# Fitting a nanobody to an Immunity 51 family protein

Let's begin with a glutamate. It sat on a helix, carrying a negative charge right beside a patch of hydrophobic side chains. That surface belonged to our target, an Immunity 51 family protein from Ignatzschineriaceae, and our binder was a 116-residue nanobody. However plausible they sound, all structures and binding effects here were computed, not measured.

The target, possibly one domain of the protein: MSDDIKPFHLLRHDHGKSSLFFSADAFYHDPVMVILVAGTGIDKDYFNGYAWKGIVTKFVMQEYPEVLAQLQFDPEADMFSMIAEDHALLERIAHQFRAFLRNGAAVEALLMATQ

The starting nanobody: EVQLQASGGGLVQAGGSLRLSCAASRSIFRRYIMGWYRQAPGKQRELVASISPGGRTLYPDSVKGRFAISRDNAENTVYLQMNSLKPEDTAVYYCNTRNLFTEDFWGQGTQVTVSS

Predicted starting complex, target first:
Amino acid sequence: MSDDIKPFHLLRHDHGKSSLFFSADAFYHDPVMVILVAGTGIDKDYFNGYAWKGIVTKFVMQEYPEVLAQLQFDPEADMFSMIAEDHALLERIAHQFRAFLRNGAAVEALLMATQ
Amino acid sequence: EVQLQASGGGLVQAGGSLRLSCAASRSIFRRYIMGWYRQAPGKQRELVASISPGGRTLYPDSVKGRFAISRDNAENTVYLQMNSLKPEDTAVYYCNTRNLFTEDFWGQGTQVTVSS
């Protein structure tokens, strides 16, 4: 299951929490990303972990708002991470977010939504 | 499975026009970014147009104003209208679909030859 979630990485830590993370530039120079962010206020030249935090937050709010309080987001310039105690939750989010990102129409609709 | 069939290529004189078509065999067409690429002998394949599911378009400067991409979601078909053709537009033209994971499906190419 974990290799089905590329380019995401899921890591269980010794202290009981888990992290789901990916490099912000996994999609940075992809023509698909450029066309999808046009006109959304996201700067294609600074599509970083903070931009991904915005997208993941909107996705979770739309699809699974009840779990948002269980997630700690840890964006950086070159990486986005989220942390939770529930490993299975992060694994489910990874699969669901991956499926969402494969659907260009769904991504475009989310990025074009106001607020 | 997505299958793409590009058609509409041919021989045309400089200044002329051609319209390429790319039909998808599966209804997932609406979910993907559609694109046209070209490859001339001795050159790398290059993007010439792409279009989002919602109709937003992107063109490189070399064809902007001369080429227009469009999509017909009811017919699962993307088009490339090529106007004011130049000999340097001579290439094999390919259509493709893409998503954010760089998973692409490519059609067979169609030859466009622009004579001077």

Numbering ran sequentially along each chain, not by an antibody scheme. Of the three binding loops, CDR1 laid Ile33 on the hydrophobic patch, CDR2 surrounded that glutamate, target Glu108, and CDR3 set Leu100 and Phe101 against target Phe27.

Each design mutated the baseline, meaning the best binder so far, and its mutations were carried forward only if it came out ahead.

## Design 1

Ser52Lys with Glu103Asp made predicted binding far worse. In CDR2, Ser52 had hydrogen-bonded to target Glu108, while Glu103 in CDR3 had formed a salt bridge with target Arg102. No reliable pose emerged. Lysine may have been too long for the serine's place, despite its complementary charge.

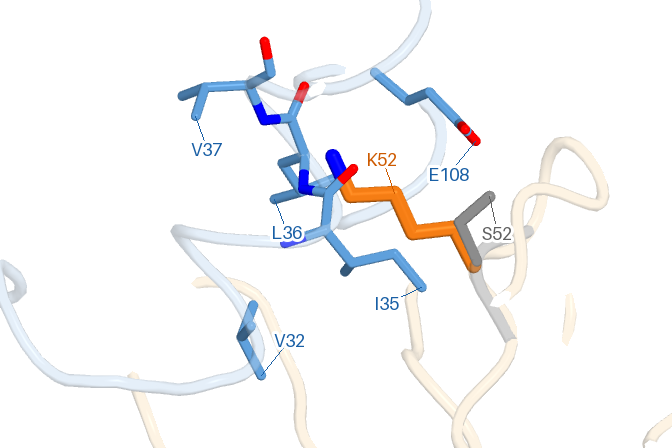
Ser52Lys overlaid on the earlier pose near target Ile35 and Glu108, with the old side chain gray, the new one orange and target residues blue. Throughout, dashed lines are the polar contacts of just the one model drawn; some don't hold up in repeat predictions, and the text doesn't count them.

## Design 2

Put simply, Arg98Trp with Phe101Leu made the modelled binder stick far less tightly. In CDR3, Arg98 had paired with target Asp30, and Phe101 had rested against target Pro7 and Phe27. The variant's placement was uncertain, but tryptophan could not supply that charge, nor leucine that ring.

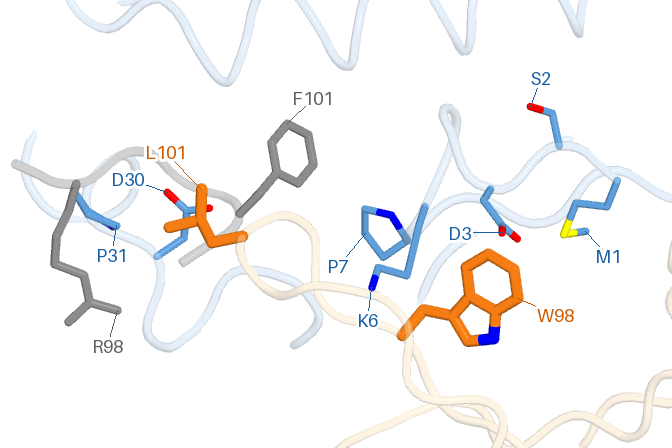
Arg98Trp and Phe101Leu with target Lys6, Pro7 and Asp30.

## Design 3

With Ser50Gly and Leu58Tyr in CDR2, the predicted interaction benefited greatly. Leu58 had touched only target Ile35, whereas tyrosine also covered target Val34 and Ala38. Position 50 hardly met the target either way, but the binder's framework Leu47 now reached target Ile35. A broader ring and a smaller neighbor may have seated this helix better, despite some lost CDR1 contacts. Both mutations entered the baseline.

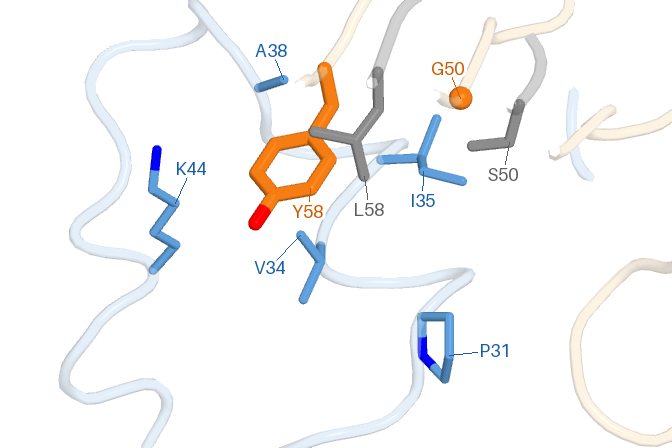
Ser50Gly and Leu58Tyr with target Val34, Ile35 and Ala38.

## Design 4

Arg56His, Leu100Phe and Phe101Tyr were together favorable for predicted binding. In CDR2, histidine traded arginine's salt bridge with target Glu108 for a hydrogen bond, and lay against target Ala38 and Gly39. In CDR3, Phe100 kept leucine's contacts and added target Leu36, perhaps filling the hydrophobic patch more fully. Tyr101 newly reached target Lys6. All three joined the baseline, with no way to divide the credit.

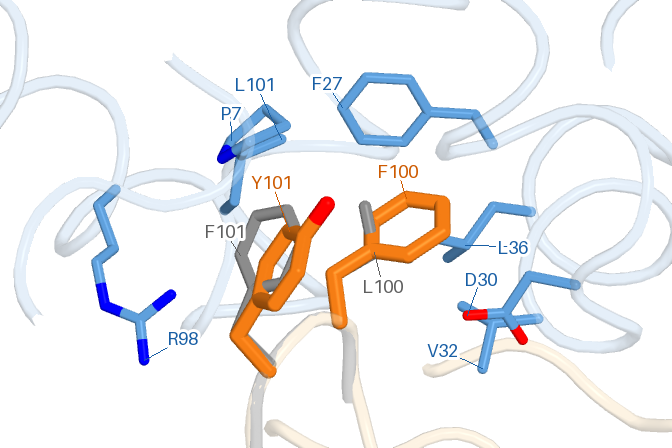
Leu100Phe and Phe101Tyr with target Pro7, Phe27 and Leu36.

## Design 5

Ile33Phe with Asn99Asp made the nanobody bind far worse in the model. Phe33 kept isoleucine's hydrophobic partners, but position 99 in CDR3 lost its hydrogen bond to the backbone of target Arg102, plausibly because aspartate lacks asparagine's donor group. The binder's Tyr101 also lost its backbone bond to that arginine.

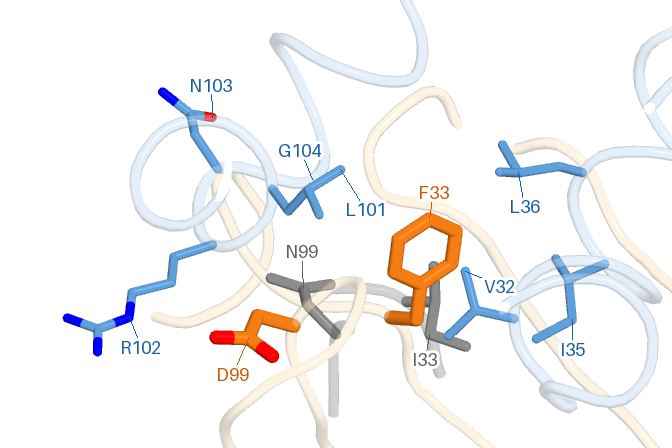
Ile33Phe and Asn99Asp with target Ile35, Leu36 and Arg102.

## Design 6

Gly50Val with Tyr58Arg greatly loosened the predicted grip. Tyr58 had covered target Val34 and Ile35, with Gly50 just grazing the latter. The model found no convincing arrangement, so I can only infer that a charge suited this greasy surface poorly, or that valine crowded it.

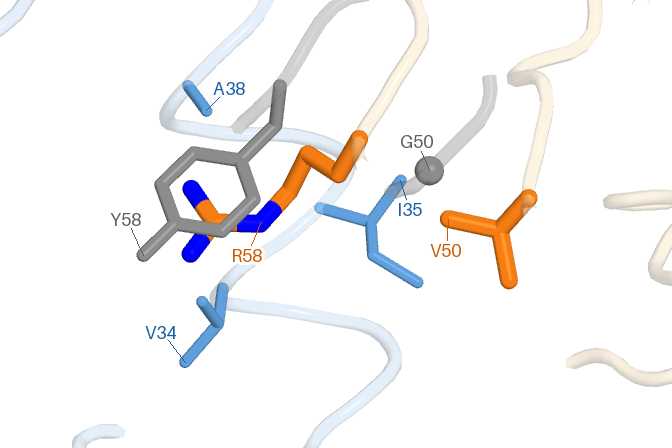
Gly50Val and Tyr58Arg with target Val34, Ile35 and Ala38.

## Design 7

With Gly50Met, Pro53Leu and Asn99His, the computed interaction suffered badly. Pro53 in CDR2 had nestled against target Gly104 and Ala105, and Asn99 had held the backbone of target Arg102. All three replacements added bulk, but without a dependable pose, crowding remained a guess.

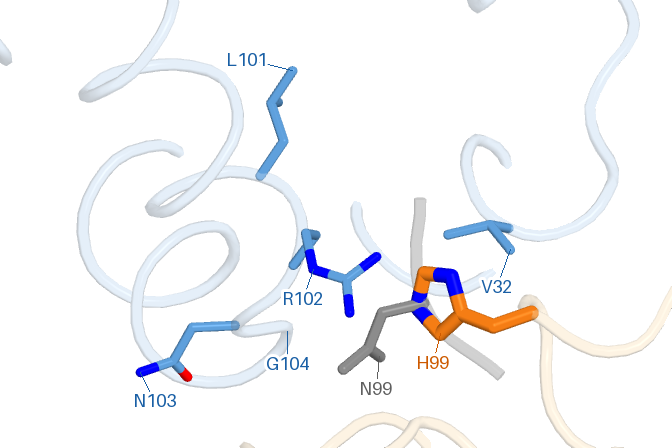
Asn99His overlaid on the earlier pose near target Arg102 and Gly104.

## Design 8

Ser52Thr, Gly54Ala and Tyr101Phe were unfavorable for predicted binding. Both CDR2 positions kept their hydrogen bonds to target Glu108, and threonine added packing, although neighboring Pro53 left target Gly104. Phe101 exchanged packing against target Lys6 for target Arg102. These contacts did not clearly explain the decline.

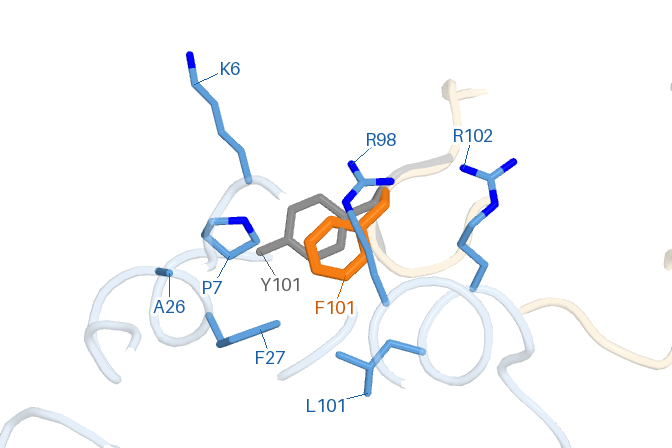
Tyr101Phe with target Lys6, Phe27 and Arg102.

## Design 9

His56Arg with Asn99Ser made modelled binding worse. Arginine regained its salt bridge with target Glu108, while serine bonded to the backbone of target Leu101 and Gly104 instead of target Arg102. Notice that a richer set of polar contacts did not guarantee a better design.

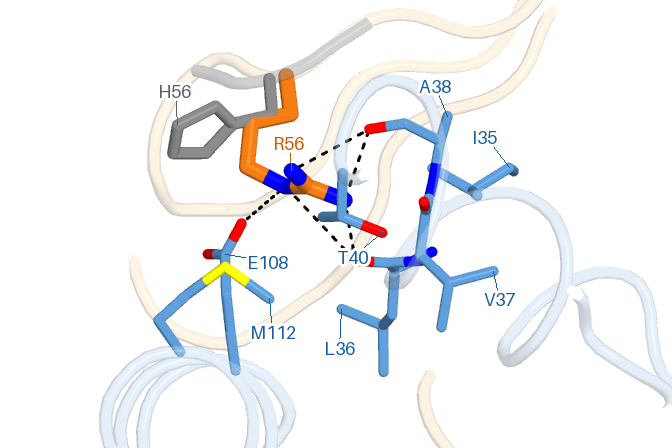
His56Arg with target Ala38, Glu108 and Met112.

## Design 10

Simply put, Arg31Gly with Ile33Tyr in CDR1 was predicted to stick far less tightly. Glycine preserved the backbone bond to target Gly104. Tyrosine gained a hydrogen bond to target Glu108 but left target Leu36, and the binder's Tyr101 lost target Arg98 and Leu101. Perhaps the larger ring disturbed CDR3's seating.

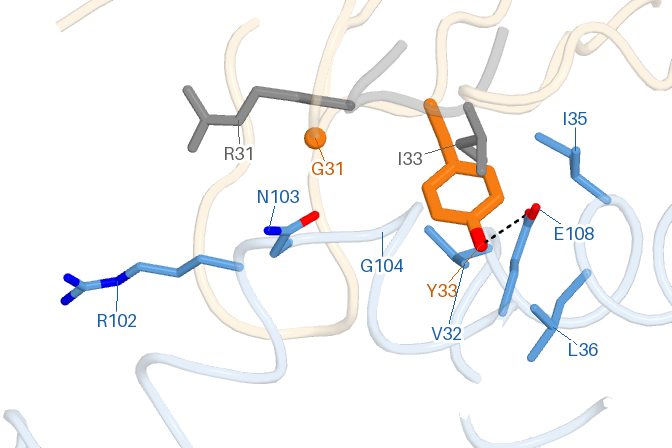
Arg31Gly and Ile33Tyr with target Leu36, Gly104 and Glu108.

## Design 11

The predicted interaction of the Ile33Met and Ser52Val variant suffered severely. Ile33 had lain against target Val32, Ile35 and Leu36, and Ser52 had offered target Glu108 a hydroxyl. Valine has none, which may have mattered, though the complex was too uncertain to inspect.

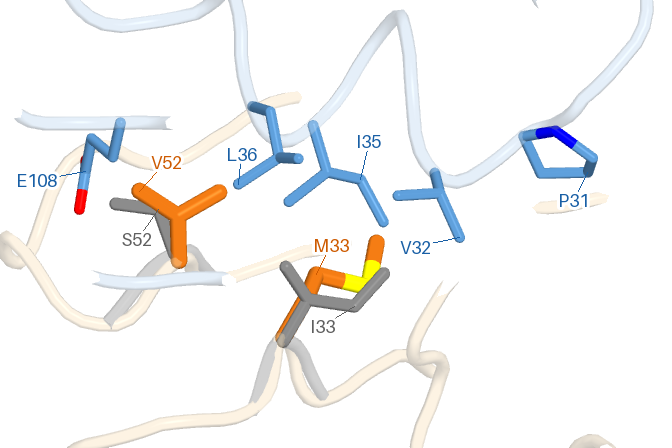
Ile33Met and Ser52Val overlaid on the earlier pose near target Ile35 and Glu108.

## Design 12

Arg31Phe, Thr57Leu and Arg98Leu were strongly unfavorable for computed binding. Phe31 still bonded through its backbone, and position 57 in CDR2 had little contact to lose. Leu98 touched target Val32 and Ile35 but gave up the salt bridge to target Asp30. That was a plausible cost, even though a bridge formed between the binder's Glu103 and target Arg102.

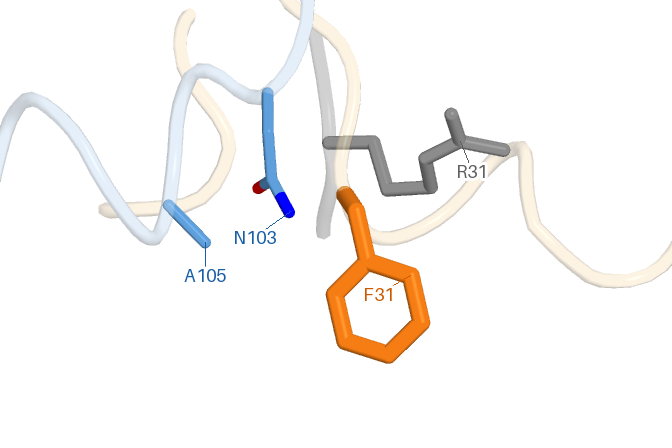
Arg31Phe with target Asn103 and Ala105.

## Design 13

Pro53Gly with Thr57Gly made expected binding worse. Removing the proline ring removed its packing against target Gly104 and Ala105, while position 57 still only brushed target Ala38. Two extra glycines may also have made CDR2 floppier.

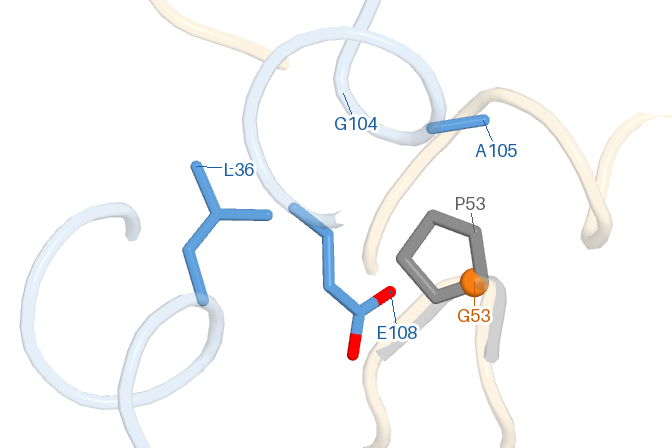
Pro53Gly with target Gly104, Ala105 and Glu108.

## Design 14

His56Pro with Phe100Arg left the modelled nanobody holding on far less tightly. His56 had bonded to target Glu108, which proline's side chain cannot do. Phe100 had sat among target Phe27, Val32 and Leu36, probably poor company for a charge. No trustworthy pose was available to check either idea.

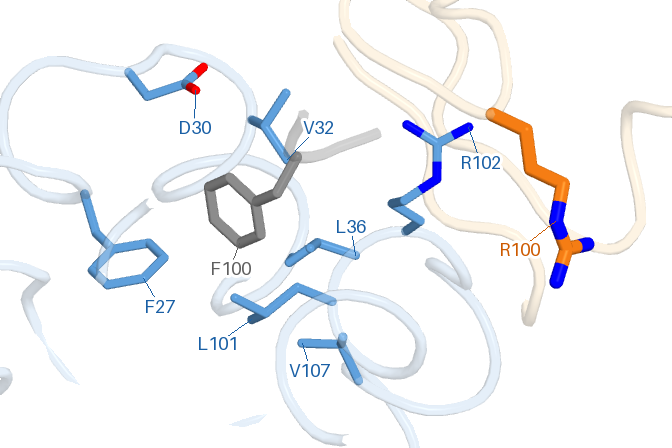
Phe100Arg overlaid on the earlier pose near target Phe27, Val32 and Leu36.

## Design 15

With Met34Trp, Pro53Ala and Asn99Asp, the predicted interaction suffered greatly. Position 34 in CDR1 stayed marginal to the interface, and Ala53 kept target Ala105 but lost target Gly104. As in design 5, aspartate's arrival coincided with binder positions 99 and 101 both losing hydrogen bonds to target Arg102, a suggestive repeat.

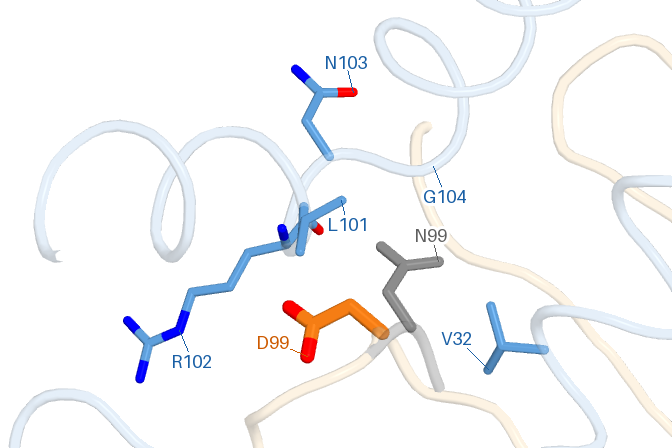
Asn99Asp with target Leu101, Arg102 and Gly104.

## Design 16

Asn99Tyr with Phe100Glu was highly unfavorable for modelled binding. Asn99 had bonded to the target backbone, and Phe100 had covered hydrophobic residues beside target Asp30. The binder could not be placed with confidence, but burying glutamate near another acid would probably be costly.

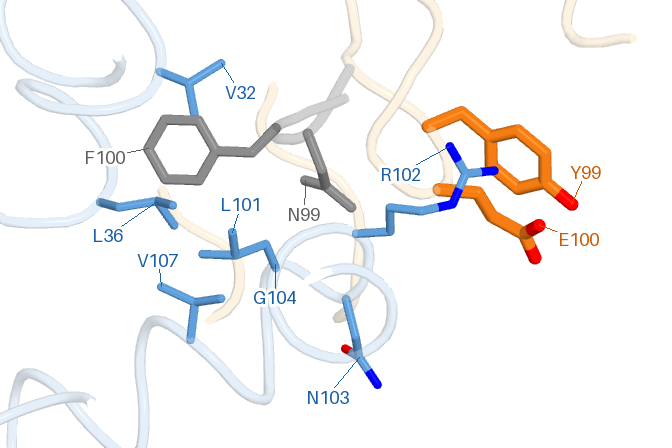
Asn99Tyr and Phe100Glu overlaid on the earlier pose near target Val32 and Arg102.

## Design 17

Arg31Asn, Ser52Tyr and His56Phe made predicted binding far worse. Arg31 had bonded through its backbone, while Ser52 and His56 had both engaged target Glu108. The pose was unresolved, but an oversized tyrosine and a nonpolar phenylalanine may have left that glutamate short of partners.

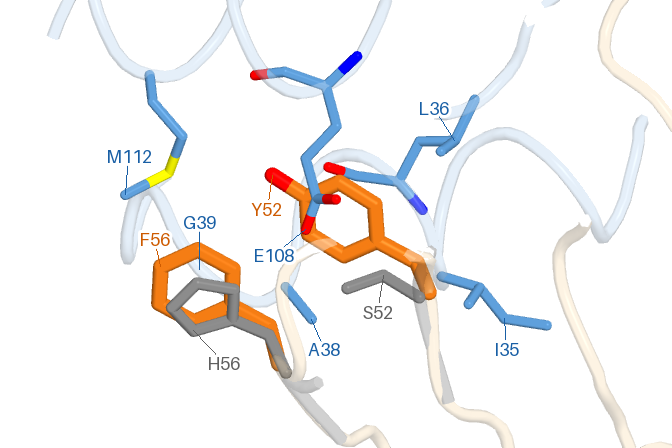
Ser52Tyr and His56Phe overlaid on the earlier pose near target Ala38 and Glu108.

## Design 18

In plain terms, Arg31Lys, Arg98Lys and Phe100Pro made the computed hold far weaker. The binder's Arg98 and Phe100 had both contacted target Asp30 and Val32, and now no clear pose formed. The lysines conserved charge, though not arginine's shape, while proline removed the aromatic ring and may have distorted CDR3.

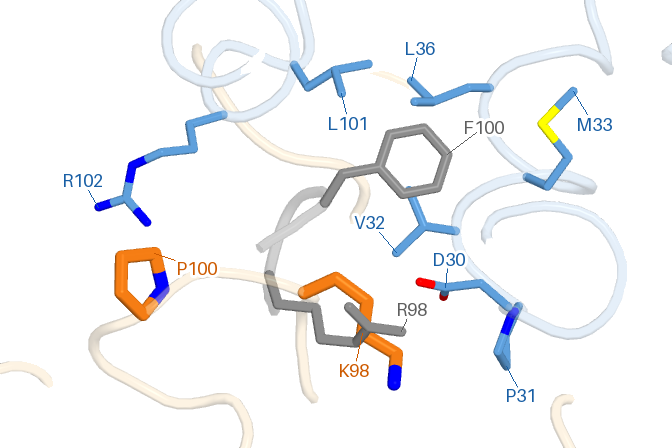
Arg98Lys and Phe100Pro overlaid on the earlier pose near target Asp30 and Val32.

## Design 19

With Arg98Phe and Phe100Met, the modelled interaction suffered heavily. Phenylalanine could not replace arginine's salt bridge to target Asp30, and methionine offered the hydrophobic patch a flexible chain instead of a ring. With no credible pose, either or both could have been responsible.

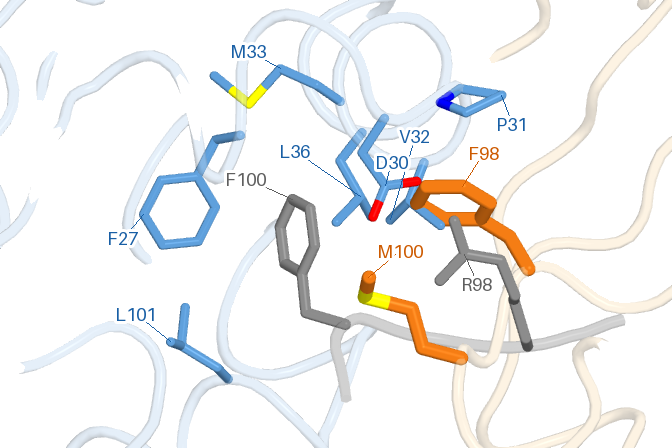
Arg98Phe and Phe100Met overlaid on the earlier pose near target Phe27 and Asp30.

## What the target asked of a binder

The best overall was design 4, predicted to bind far better than the start. It carried Ser50Gly, Arg56His, Leu58Tyr, Leu100Phe and Phe101Tyr.

Its sequence: EVQLQASGGGLVQAGGSLRLSCAASRSIFRRYIMGWYRQAPGKQRELVAGISPGGHTYYPDSVKGRFAISRDNAENTVYLQMNSLKPEDTAVYYCNTRNFYTEDFWGQGTQVTVSS

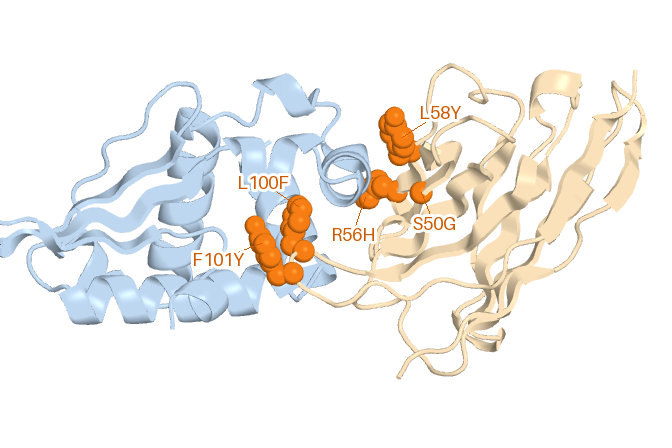
The final complex, with the target pale blue, the binder pale orange and side chains that differ from the start as orange spheres.

So what should you take away? Mutations always came in groups, so lessons about single positions remain inferences. The predictions favored aromatic rings on the target's hydrophobic surfaces: Tyr58 on target Val34 and Ile35, Phe100 among target Phe27, Val32 and Leu36, and Tyr101 beside target Pro7. Isoleucine at 33, glycine at 50 and proline at 53 completed the fit.

Around that core, they favored well-matched polar partners: Ser52, His56 and the Gly54 backbone for target Glu108, the binder's Arg98 for target Asp30, and Asn99 for the backbone of target Arg102. They disfavored designs with rings at 33, bulk at 50 or 52, aspartate at 99, a charge or proline at 100, or the loss of arginine at 98.